# Fitting an antibody to a helical face of antibiotic biosynthesis monooxygenase

A protein surface that mixes charged and nonpolar groups poses a chemical dilemma. Covering the nonpolar groups is favorable, but it can also strip water from the charges beside them, which then need new partners. The site considered here, on antibiotic biosynthesis monooxygenase from Rhodospirillales, is such a surface: its helices and loops display arginines and acidic residues among alanine, valine, proline and methionine.

Target sequence: MSHRAIVFRAECKPEFRADFIARAQRHAAVVRSEPGCIRCDVLVPVEDGNVIFLYELFDDEAALKAHSEMPYMPGWREDIAPMVITRDATFTIVTND

The binder is an antibody Fv, with these starting sequences: VH: QVQLVQSGAEVKKPGASVKVSCKAFGYTFTVYLIHWVRQAPGQGLEWVGWIYPGIGLTNYAQKFQGRVTMTRDTSISTAYMELSRLRSDDTAVYYCARFDSHDYAFDIWGQGTMVTVSS VL: DIQMTQSPSSVSASVGDRVTIACRASESVLQFLNWYQQRPGKAPQLLIYAANKLHSGVPSRFSGSGSGTDFTLTINSLQPEDFATYYCQQQYSKYATFGGGTKLEIK

A model of the two together, with the target as the first chain:
């Protein structure tokens, strides 16, 4: 079984950059408690900028499905919506684990 | 009103198992995590694990892996924690608690269930 | 597991006093630290979440501060009903952990 990852990208409104990072850190903390979550990172650019990433790594497709169904997912989406200009989630398969 | 109501006190012998219930009232049972926390007499709080009743997913503290099983019956809004191969140091009050997805904390607690393990 | 250390283990204070309780994490938990109050014979109750945010209905004499590894709970103008044991709890790692508790005795 191959690991599954989400590469989440958000272009934040400048006035909400700090708020988005803090909110994402709270979200990542509970995602890490999922038994199928290997890691969940909140990533900021090395150079200053308003594009923030989350890297979310799961054991397999079943773990990813369980993640999508967790009760904190709707609140996460609702809370970040006013903070971002754009957002995109790319669902990937790890080829070298 | 929102509350968690637990089953009554249990007295068990070493080597037995105990199953504690936690019934939810006043909210949608399947959309909140339920955590279990225990407290030995005169001691602090010790986290046991959680269950997500919506899909039955569980996460257990390492200390309890292999001895604890958390289940639920969504038709009666009830979570269960079963602890097996009991020993005297499992004597404690066992609490269930709801995890609030906004506060990321335990906002509603059951009244506790005393489990006594003695020969 | 992230170990949580509370100090002092107990404290005696008078009504009206200001009391400060410390909690230290063995590694950073950012701001994801909660405080609970447990009165004798009762279940714990949430006081503070996210290090410094008051839970609904908690009196304003309670406050929390800190981030990373060092946190404090402060009770200003101590009241008789504040006789209880106080626990910190991290909600950062896969396995939640509690501090050992601080028993507050009012004199």
């Amino acid at each position: 079984m191959s690991h599954r990852a989400i590469v989440f990208r958000a272009e934040c409104k400048p006035e909400f950059r700090a708020d988005f990072i803090a909110r994402a850190q709270r979200h990542a903390a509970v995602v890490r408690s999922e038994p199928g979550c290997i890691r969940c990172d909140v990533l900021v650019p090395v150079e200053d900028g308003n594009v923030i990433f989350l890297y979310e790594l799961f054991d397999d497709e079943a773990a990813l499905k369980a993640h999508s169904e967790m009760p904190y997912m709707p609140g996460w989406r609702e809370d970040i919506a006013p903070m971002v200009i754009t957002r995109d989630a790319t669902f990937t398969i790890v080829t070298n684990d | 009103q929102v509350q968690l109501v637990q089953s009554g006190a249990e007295v068990k012998k070493p080597g037995a198992s105990v199953k504690v219930s936690c019934k939810a009232f006043g909210y949608t049972f399947t959309v909140y995590l339920i955590h279990w926390v225990r407290q030995a007499p005169g001691q602090g709080l010790e986290w046991v694990g959680w269950i997500y009743p919506g899909i039955g997913l569980t996460n257990y503290a390492q200390k309890f892996q292999g001895r604890v099983t958390m289940t639920r019956d969504t038709s009666i809004s009830t979570a269960y924690m079963e602890l097996s191969r009991l020993r005297s140091d499992d004597t404690a009050v066992y609490y269930c608690a709801r995890f609030d997805s906004h506060d990321y904390a335990f906002d509603i607690w059951g009244q506790g269930t005393m489990v006594t393990v003695s020969s | 597991d992230i170990q949580m250390t509370q100090s002092p283990s107990s404290v005696s204070a008078s009504v009206g006093d200001r009391v400060t309780i410390a909690c230290r994490a063995s590694e950073s938990v950012l701001q994801f630290l909660n405080w609970y109050q447990q009165r004798p014979g009762k279940a714990p109750q949430l006081l503070i979440y996210a290090a410094n945010k008051l839970h609904s209905g908690v009196p304003s004499r309670f406050s929390g501060s800190g981030s990373g590894t060092d946190f404090t709970l402060t009770i200003n103008s101590l009241q008789p009903e504040d006789f209880a044991t106080y626990y910190c709890q991290q909600q950062y790692s896969k396995y939640a952990t509690f501090g050992g508790g601080t028993k507050l005795e009012i004199k």

All structures and outcomes below come from computation, and none rests on a binding measurement. The prefixes H: and L: mark the antibody's heavy and light chains, and residues without a prefix belong to the target. Numbering runs sequentially along each chain and follows no antibody convention. Each round makes one or more replacements in the current lead, the best design so far, and is judged against it.

## The rim at Pro71 and Arg26

In round 1, H:Val31Ser is predicted to be advantageous. This CDR-H1 position only grazes Pro71, whether it holds valine or serine. Elsewhere, H:Ile55 gains a contact with Glu69. A small hydroxyl side chain may suit a partly exposed rim better than a branched hydrocarbon, although the local contacts do not explain the gain. The variant becomes the current lead.

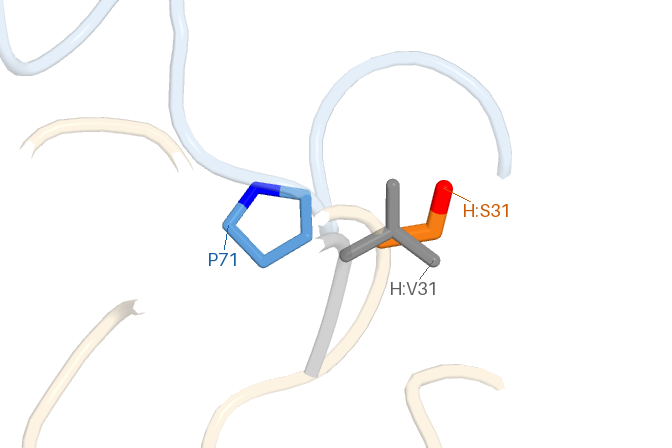
H:Val31Ser beside Pro71, with the old side chain in gray, the new one in orange and the target in blue. In every panel, a dashed line is a polar contact in that particular model; the text counts only contacts that most of the models share.

Round 2 combines H:Ser31Ile with L:Ala50Gln and is predicted to be severely damaging. In the current lead, H:Ser31 lies at the edge of Pro71, and L:Ala50 in CDR-L2 just reaches Arg26. The variant cannot be placed reliably on the target, so its contacts are unknown. Both replacements enlarge a small side chain, which makes crowding plausible, but neither can be singled out. Both are dropped.

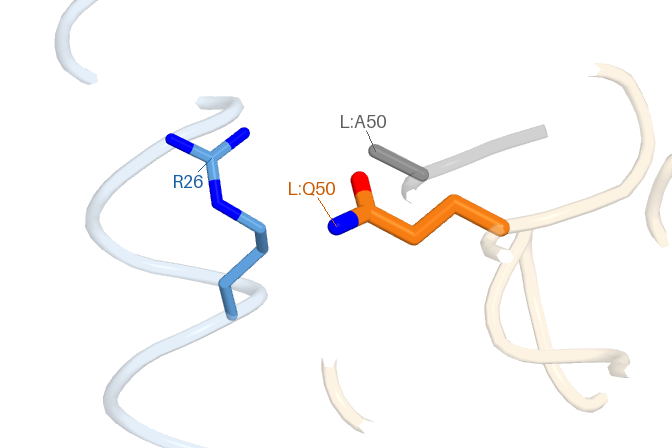
L:Ala50Gln shown with target Arg26.

## The Pro35 loop and the adjoining helix

Round 3, pairing H:Leu57Arg with L:Gln91Arg, is predicted to destabilize the complex greatly. H:Leu57 in CDR-H2 rests against Pro35 and Met70, while L:Gln91 in CDR-L3 brushes Ala29. With the arginines in place, no dependable binding geometry emerges. Long, positively charged side chains seem poor partners for these nonpolar residues, though either replacement could be responsible. The current lead stands.

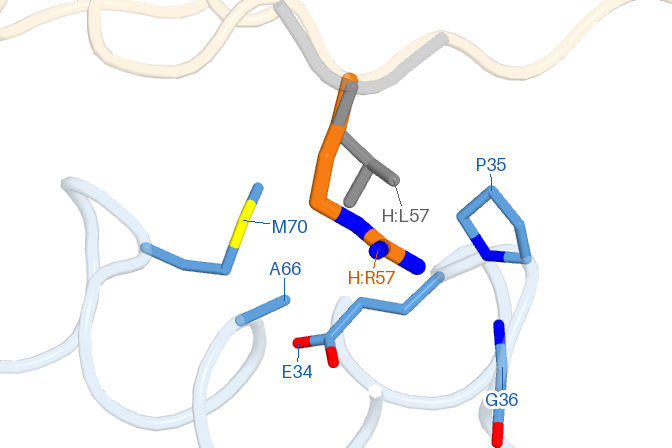
H:Leu57Arg among Glu34, Pro35, Ala66 and Met70.

H:Tyr104Arg, in round 4, is predicted to be highly damaging. This CDR-H3 tyrosine hydrogen-bonds to Arg23 and lies against Arg23, Arg26, His27 and Val30. The arginine variant yields no trustworthy model of the complex. A reasonable inference is that the target's arginines repel the added positive charge, while the loss of the ring removes useful nonpolar surface. Tyrosine stays.

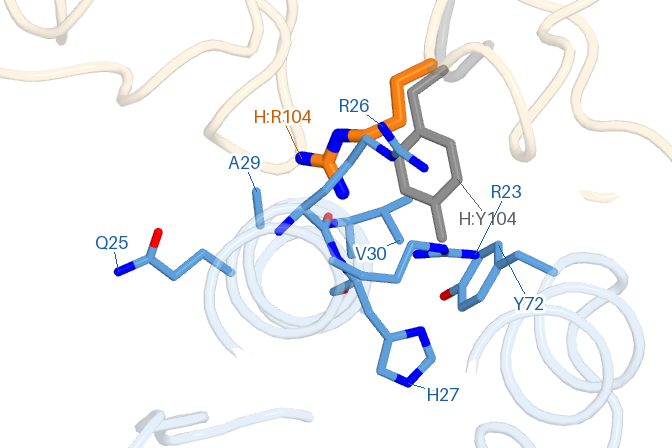
H:Tyr104Arg, overlaid on the earlier design's pose, with Arg23, Arg26, His27 and Val30.

Round 5 makes L:Lys94Asn, which is predicted to destabilize the complex sharply. The CDR-L3 lysine leans on Ser33 at the end of the helix, whereas the asparagine variant has no well-defined position on the target. Lysine's reach or charge may matter near the loop that follows, but its modest contact hardly accounts for so large an effect. The replacement is discarded.

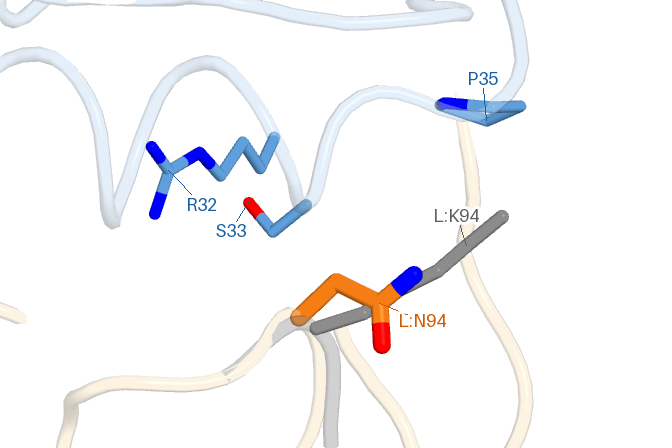
L:Lys94Asn near Arg32, Ser33 and Pro35.

In round 6, H:Tyr104Leu is predicted to stabilize the complex. Leucine keeps the contact with Arg26 but gives up the tyrosine's hydrogen bond to Arg23 and its packing against Arg23, His27 and Val30. Other residues gain: H:His102 forms a hydrogen bond to Arg26, L:Tyr92 settles against Arg32, and L:Lys94 hydrogen-bonds to the Glu34 backbone.

Arginine has a hydrocarbon stem beneath its charged tip, so leucine is a sensible neighbor for it. The smaller side chain may also let the surrounding loops seat better. H:Leu104 joins H:Ser31 in the current lead.

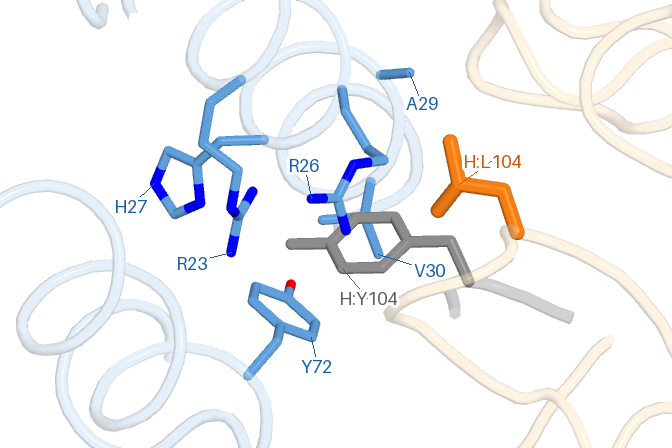
H:Tyr104Leu with Arg23, Arg26, His27 and Val30.

Round 7 introduces H:Ile55Asn and H:Leu104Gln, a combination predicted to be damaging. In CDR-H2, the isoleucine's packing against Ala66 and Glu69 gives way to a hydrogen bond from asparagine to Glu69. The glutamine retains leucine's contact with Arg26 and also reaches Val30. However, H:His102 loses its hydrogen bond to Arg26, and L:Lys94 loses those to the backbone of Glu34 and Cys37. These losses may outweigh the local gains. Neither replacement is kept.

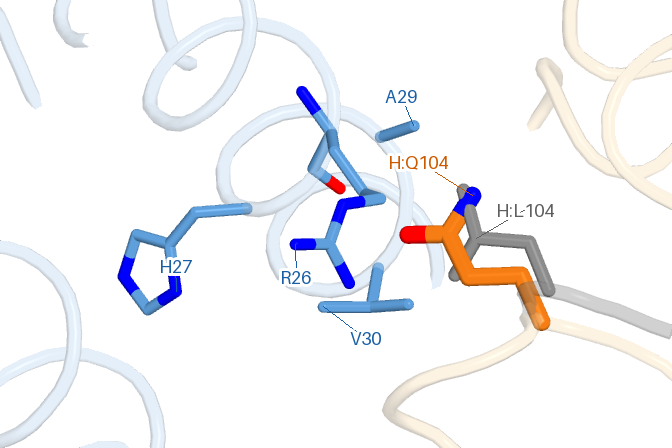
H:Leu104Gln beside Arg26, His27, Ala29 and Val30.

Round 8 tests H:Leu104Gln alone, and it is predicted to be severely damaging. Glutamine again touches Val30 as well as Arg26, and L:Lys94 again loses its hydrogen bond to the Glu34 backbone. The likely cost is an amide partly withdrawn from water with no hydrogen bond to the target in return. Since the previous pair fares less badly, H:Ile55Asn may soften the harm in that setting. The current lead keeps leucine.

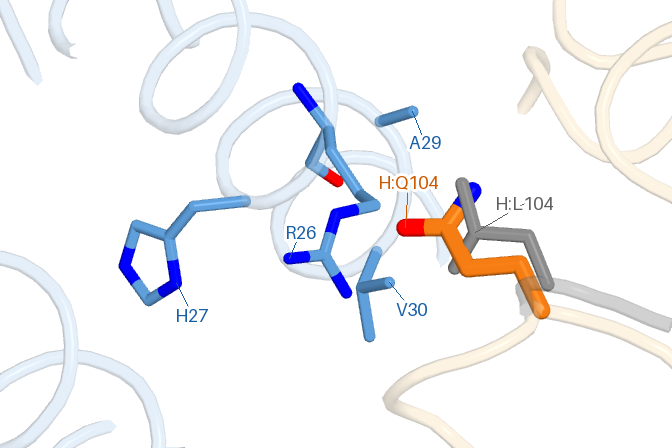
H:Leu104Gln and the target helix at Arg26, His27, Ala29 and Val30.

## The Met70 patch and the Ala29 contact

Together, H:Leu57Trp and L:Tyr92Met are predicted to be advantageous in round 9. Tryptophan covers Pro35, Ala66 and Met70, as leucine does, and extends to Glu34. In CDR-L3, tyrosine lies along Arg32 and hydrogen-bonds to it through its own backbone, whereas methionine sits against Ala29.

The effects spread across the heavy chain. H:Leu33 meets Tyr72, H:Tyr52 hydrogen-bonds to the Glu69 backbone, and the H:Ser101 backbone bonds to Arg23. Meanwhile H:Trp50 leaves Glu34, H:Ile55 leaves Glu69, and H:Asn59 loses its bond to the Ser33 backbone. This round alone cannot apportion the benefit, and both replacements enter the current lead.

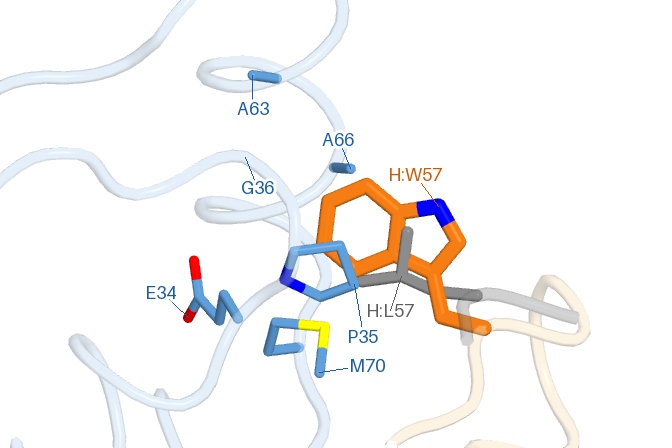
H:Leu57Trp with Glu34, Pro35, Ala66 and Met70.

Round 10 makes the reversal L:Met92Tyr, which is predicted to destabilize the complex strongly. Methionine contacts Ala29, but with tyrosine restored the antibody has no reliably modelled placement. Methionine therefore matters, at least alongside H:Trp57, perhaps because a flexible chain adapts to the small alanine better than a rigid ring. Earlier leads accommodate L:Tyr92 alongside H:Leu57, so the penalty appears to depend on context. Methionine is retained.

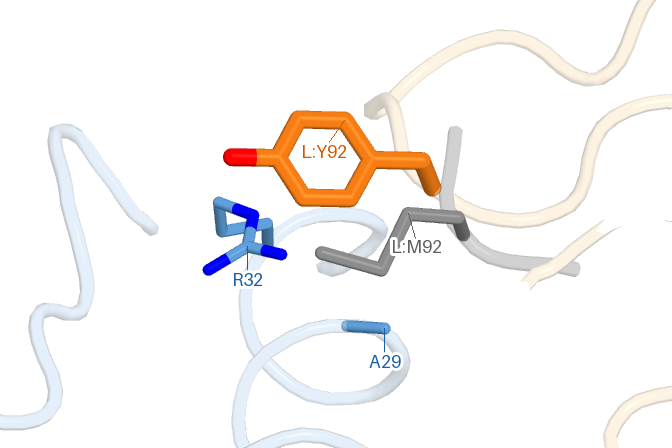
L:Met92Tyr next to Ala29 and Arg32.

In round 11, H:Tyr32Asn with H:Trp57Leu is predicted to stabilize the complex. The CDR-H1 residue only skims Pro71, before and after. The restored leucine holds Pro35 and Met70 but lacks tryptophan's reach to Glu34 and Ala66. H:Asn59 regains its hydrogen bond to the Ser33 backbone, and H:Ser101 forms one to the Pro71 backbone. The bonds from H:Tyr52 to Glu69 and from H:Ser101 to Arg23 disappear.

Trimming these aromatic side chains may let the heavy chain settle more comfortably, although their separate effects are unresolved. Both replacements are carried forward, together with H:Ser31, H:Leu104 and L:Met92.

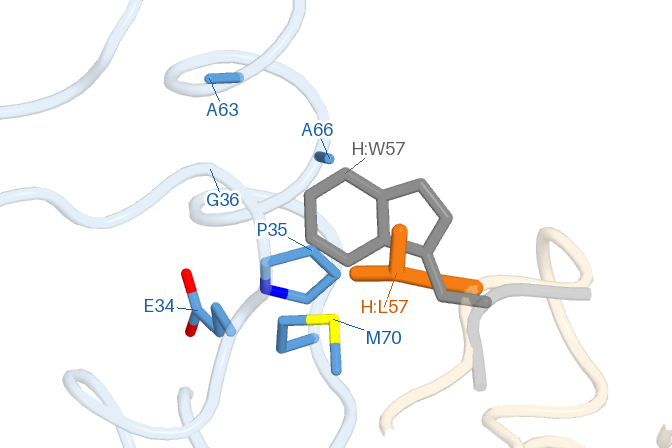
H:Trp57Leu among Glu34, Pro35, Ala66 and Met70.

## The helix around Gln25 and Arg26

L:Leu30Ser, in round 12, is predicted to be tolerated, with essentially no change. The CDR-L1 leucine rests on Gln25, which the shorter serine scarcely reaches. This peripheral contact seems to contribute little, or serine's easier hydration makes up for its loss. With no clear advantage, the current lead keeps leucine.

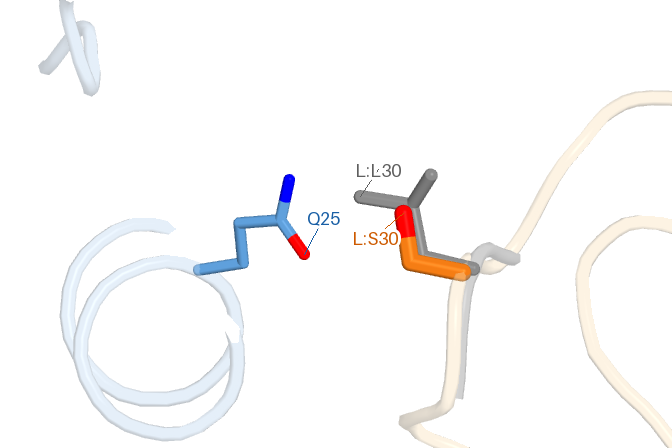
L:Leu30Ser beside Gln25.

Round 13 makes H:Leu104Glu and is predicted to be highly damaging. Glutamate preserves the contacts that leucine now makes with Arg26 and Val30, and adds salt bridges to Arg23 and Arg26. L:Phe32 also gains contact with Gln25, and L:Lys94 with Ser33. H:His102 acquires a backbone hydrogen bond to Arg26, but loses its hydrogen bond to Glu78 and its packing against Glu78 and Asp79.

A salt bridge must repay the cost of removing water from both charges. Here a carboxylate beside Val30 may cost more than the bridges return, and the disturbance of H:His102 may add to the penalty. Leucine remains.

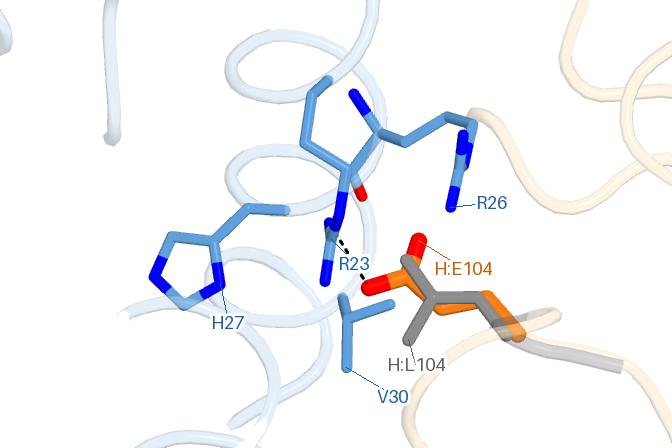
H:Leu104Glu with Arg23, Arg26, His27 and Val30.

For round 14, the pair H:Asn32Tyr and L:Gln31Asp is predicted to destabilize the complex greatly. The heavy-chain position stays at the fringe of Pro71. In CDR-L1, glutamine lightly contacts Ala22 and Arg26, while the shorter aspartate finds no lasting partner. H:Ile55 gains contact with Glu69 and L:Phe32 with Gln25, but H:Leu33 parts from Tyr72, H:His102 parts from Gly75, and H:Ser101 loses its hydrogen bond to the Pro71 backbone.

A looser fit along the stretch from Pro71 to Gly75 could explain the result, though it cannot be assigned to either replacement. The current lead is unchanged.

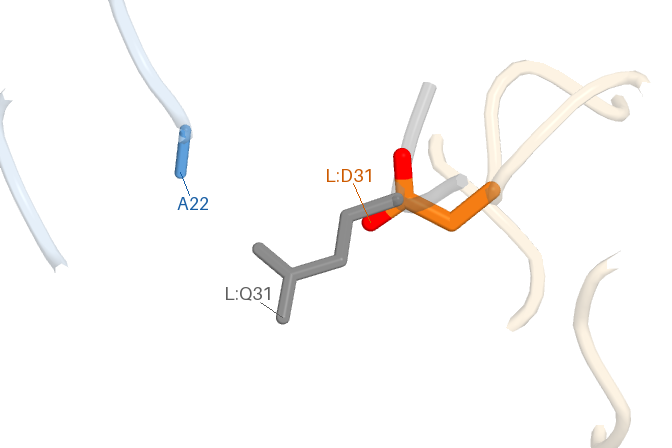
L:Gln31Asp shown with target Ala22.

## The span between Met70 and Arg32

Round 15 joins H:Trp50Thr to L:Met92Tyr, and the result is predicted to be severely damaging. The CDR-H2 tryptophan lies against Met70, whereas threonine makes only glancing contact with Ser33 and Pro35. The light-chain residue keeps its backbone hydrogen bond to Arg32, but its packing moves from Ala29 to Arg32.

The whole antibody shifts on the target. H:Leu33 moves from Pro71 and Tyr72 to Ser33 and Pro35, and H:Tyr52 moves from Pro71 to Pro35. The bulky tryptophan may help hold the heavy chain in register, but L:Met92Tyr is also harmful by itself in round 10, so either or both could be at fault. Neither is adopted.

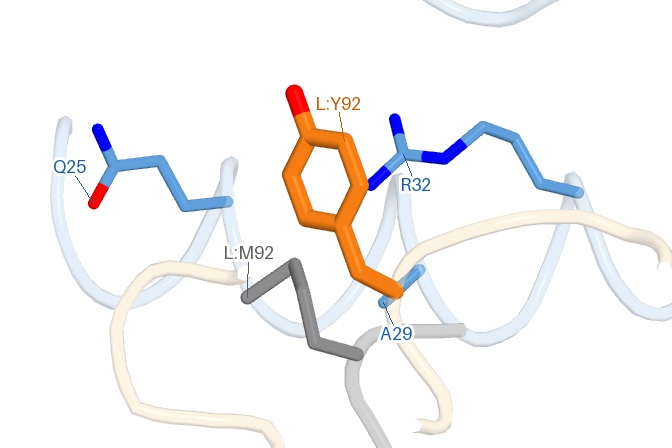
L:Met92Tyr near Gln25, Ala29 and Arg32.

## The interface as a whole

The best design in the series is the lead from round 11. It differs from the start by H:Val31Ser, H:Tyr32Asn, H:Tyr104Leu and L:Tyr92Met. Together these are predicted to be strongly advantageous, and the interface is modelled with confidence.

Final sequences: VH: QVQLVQSGAEVKKPGASVKVSCKAFGYTFTSNLIHWVRQAPGQGLEWVGWIYPGIGLTNYAQKFQGRVTMTRDTSISTAYMELSRLRSDDTAVYYCARFDSHDLAFDIWGQGTMVTVSS VL: DIQMTQSPSSVSASVGDRVTIACRASESVLQFLNWYQQRPGKAPQLLIYAANKLHSGVPSRFSGSGSGTDFTLTINSLQPEDFATYYCQQQMSKYATFGGGTKLEIK

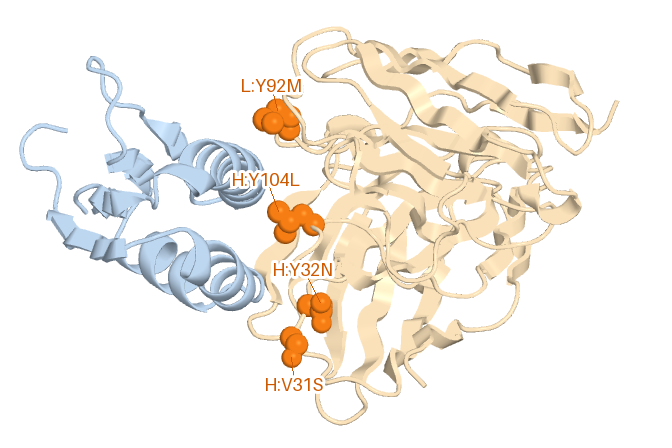
The whole final complex, with the target in pale blue, the binder in pale orange and the side chains that differ from the start as orange spheres.

On the arginine-bearing helix, the predictions favor nonpolar side chains. The clearest case is H:Leu104 against Arg26 and Val30, where tyrosine is workable but less favorable. H:Phe99 and L:Phe32 also cover Val30, the small L:Ala50 meets Arg26, and the flexible L:Met92 lies on Ala29.

Across Pro35, Ala66, Met70, Pro71 and Tyr72, the favored design presents an aliphatic and aromatic surface made of H:Leu33, H:Trp50, H:Tyr52, H:Ile55 and H:Leu57. Its polar contacts have specific partners: H:Asn59 and H:Ser101 bond to the target backbone, and H:His102 bonds to Glu78 and Asp79. At the rim, the predictions favor the small, polar H:Ser31, support H:Asn32 only as part of a combination, and accept either leucine or serine at L:30.

The predictions argue against arginine, glutamine or glutamate at H:104, asparagine in place of L:Lys94, and a return to tyrosine at L:92. Paired replacements also suggest caution with arginines at H:57 and L:91, added bulk at H:31 and L:50, aspartate at L:31, and a small residue at H:50. A new hydrogen bond or salt bridge is not enough to predict a gain on this target, so each should be weighed against the polar groups it buries and the contacts it displaces.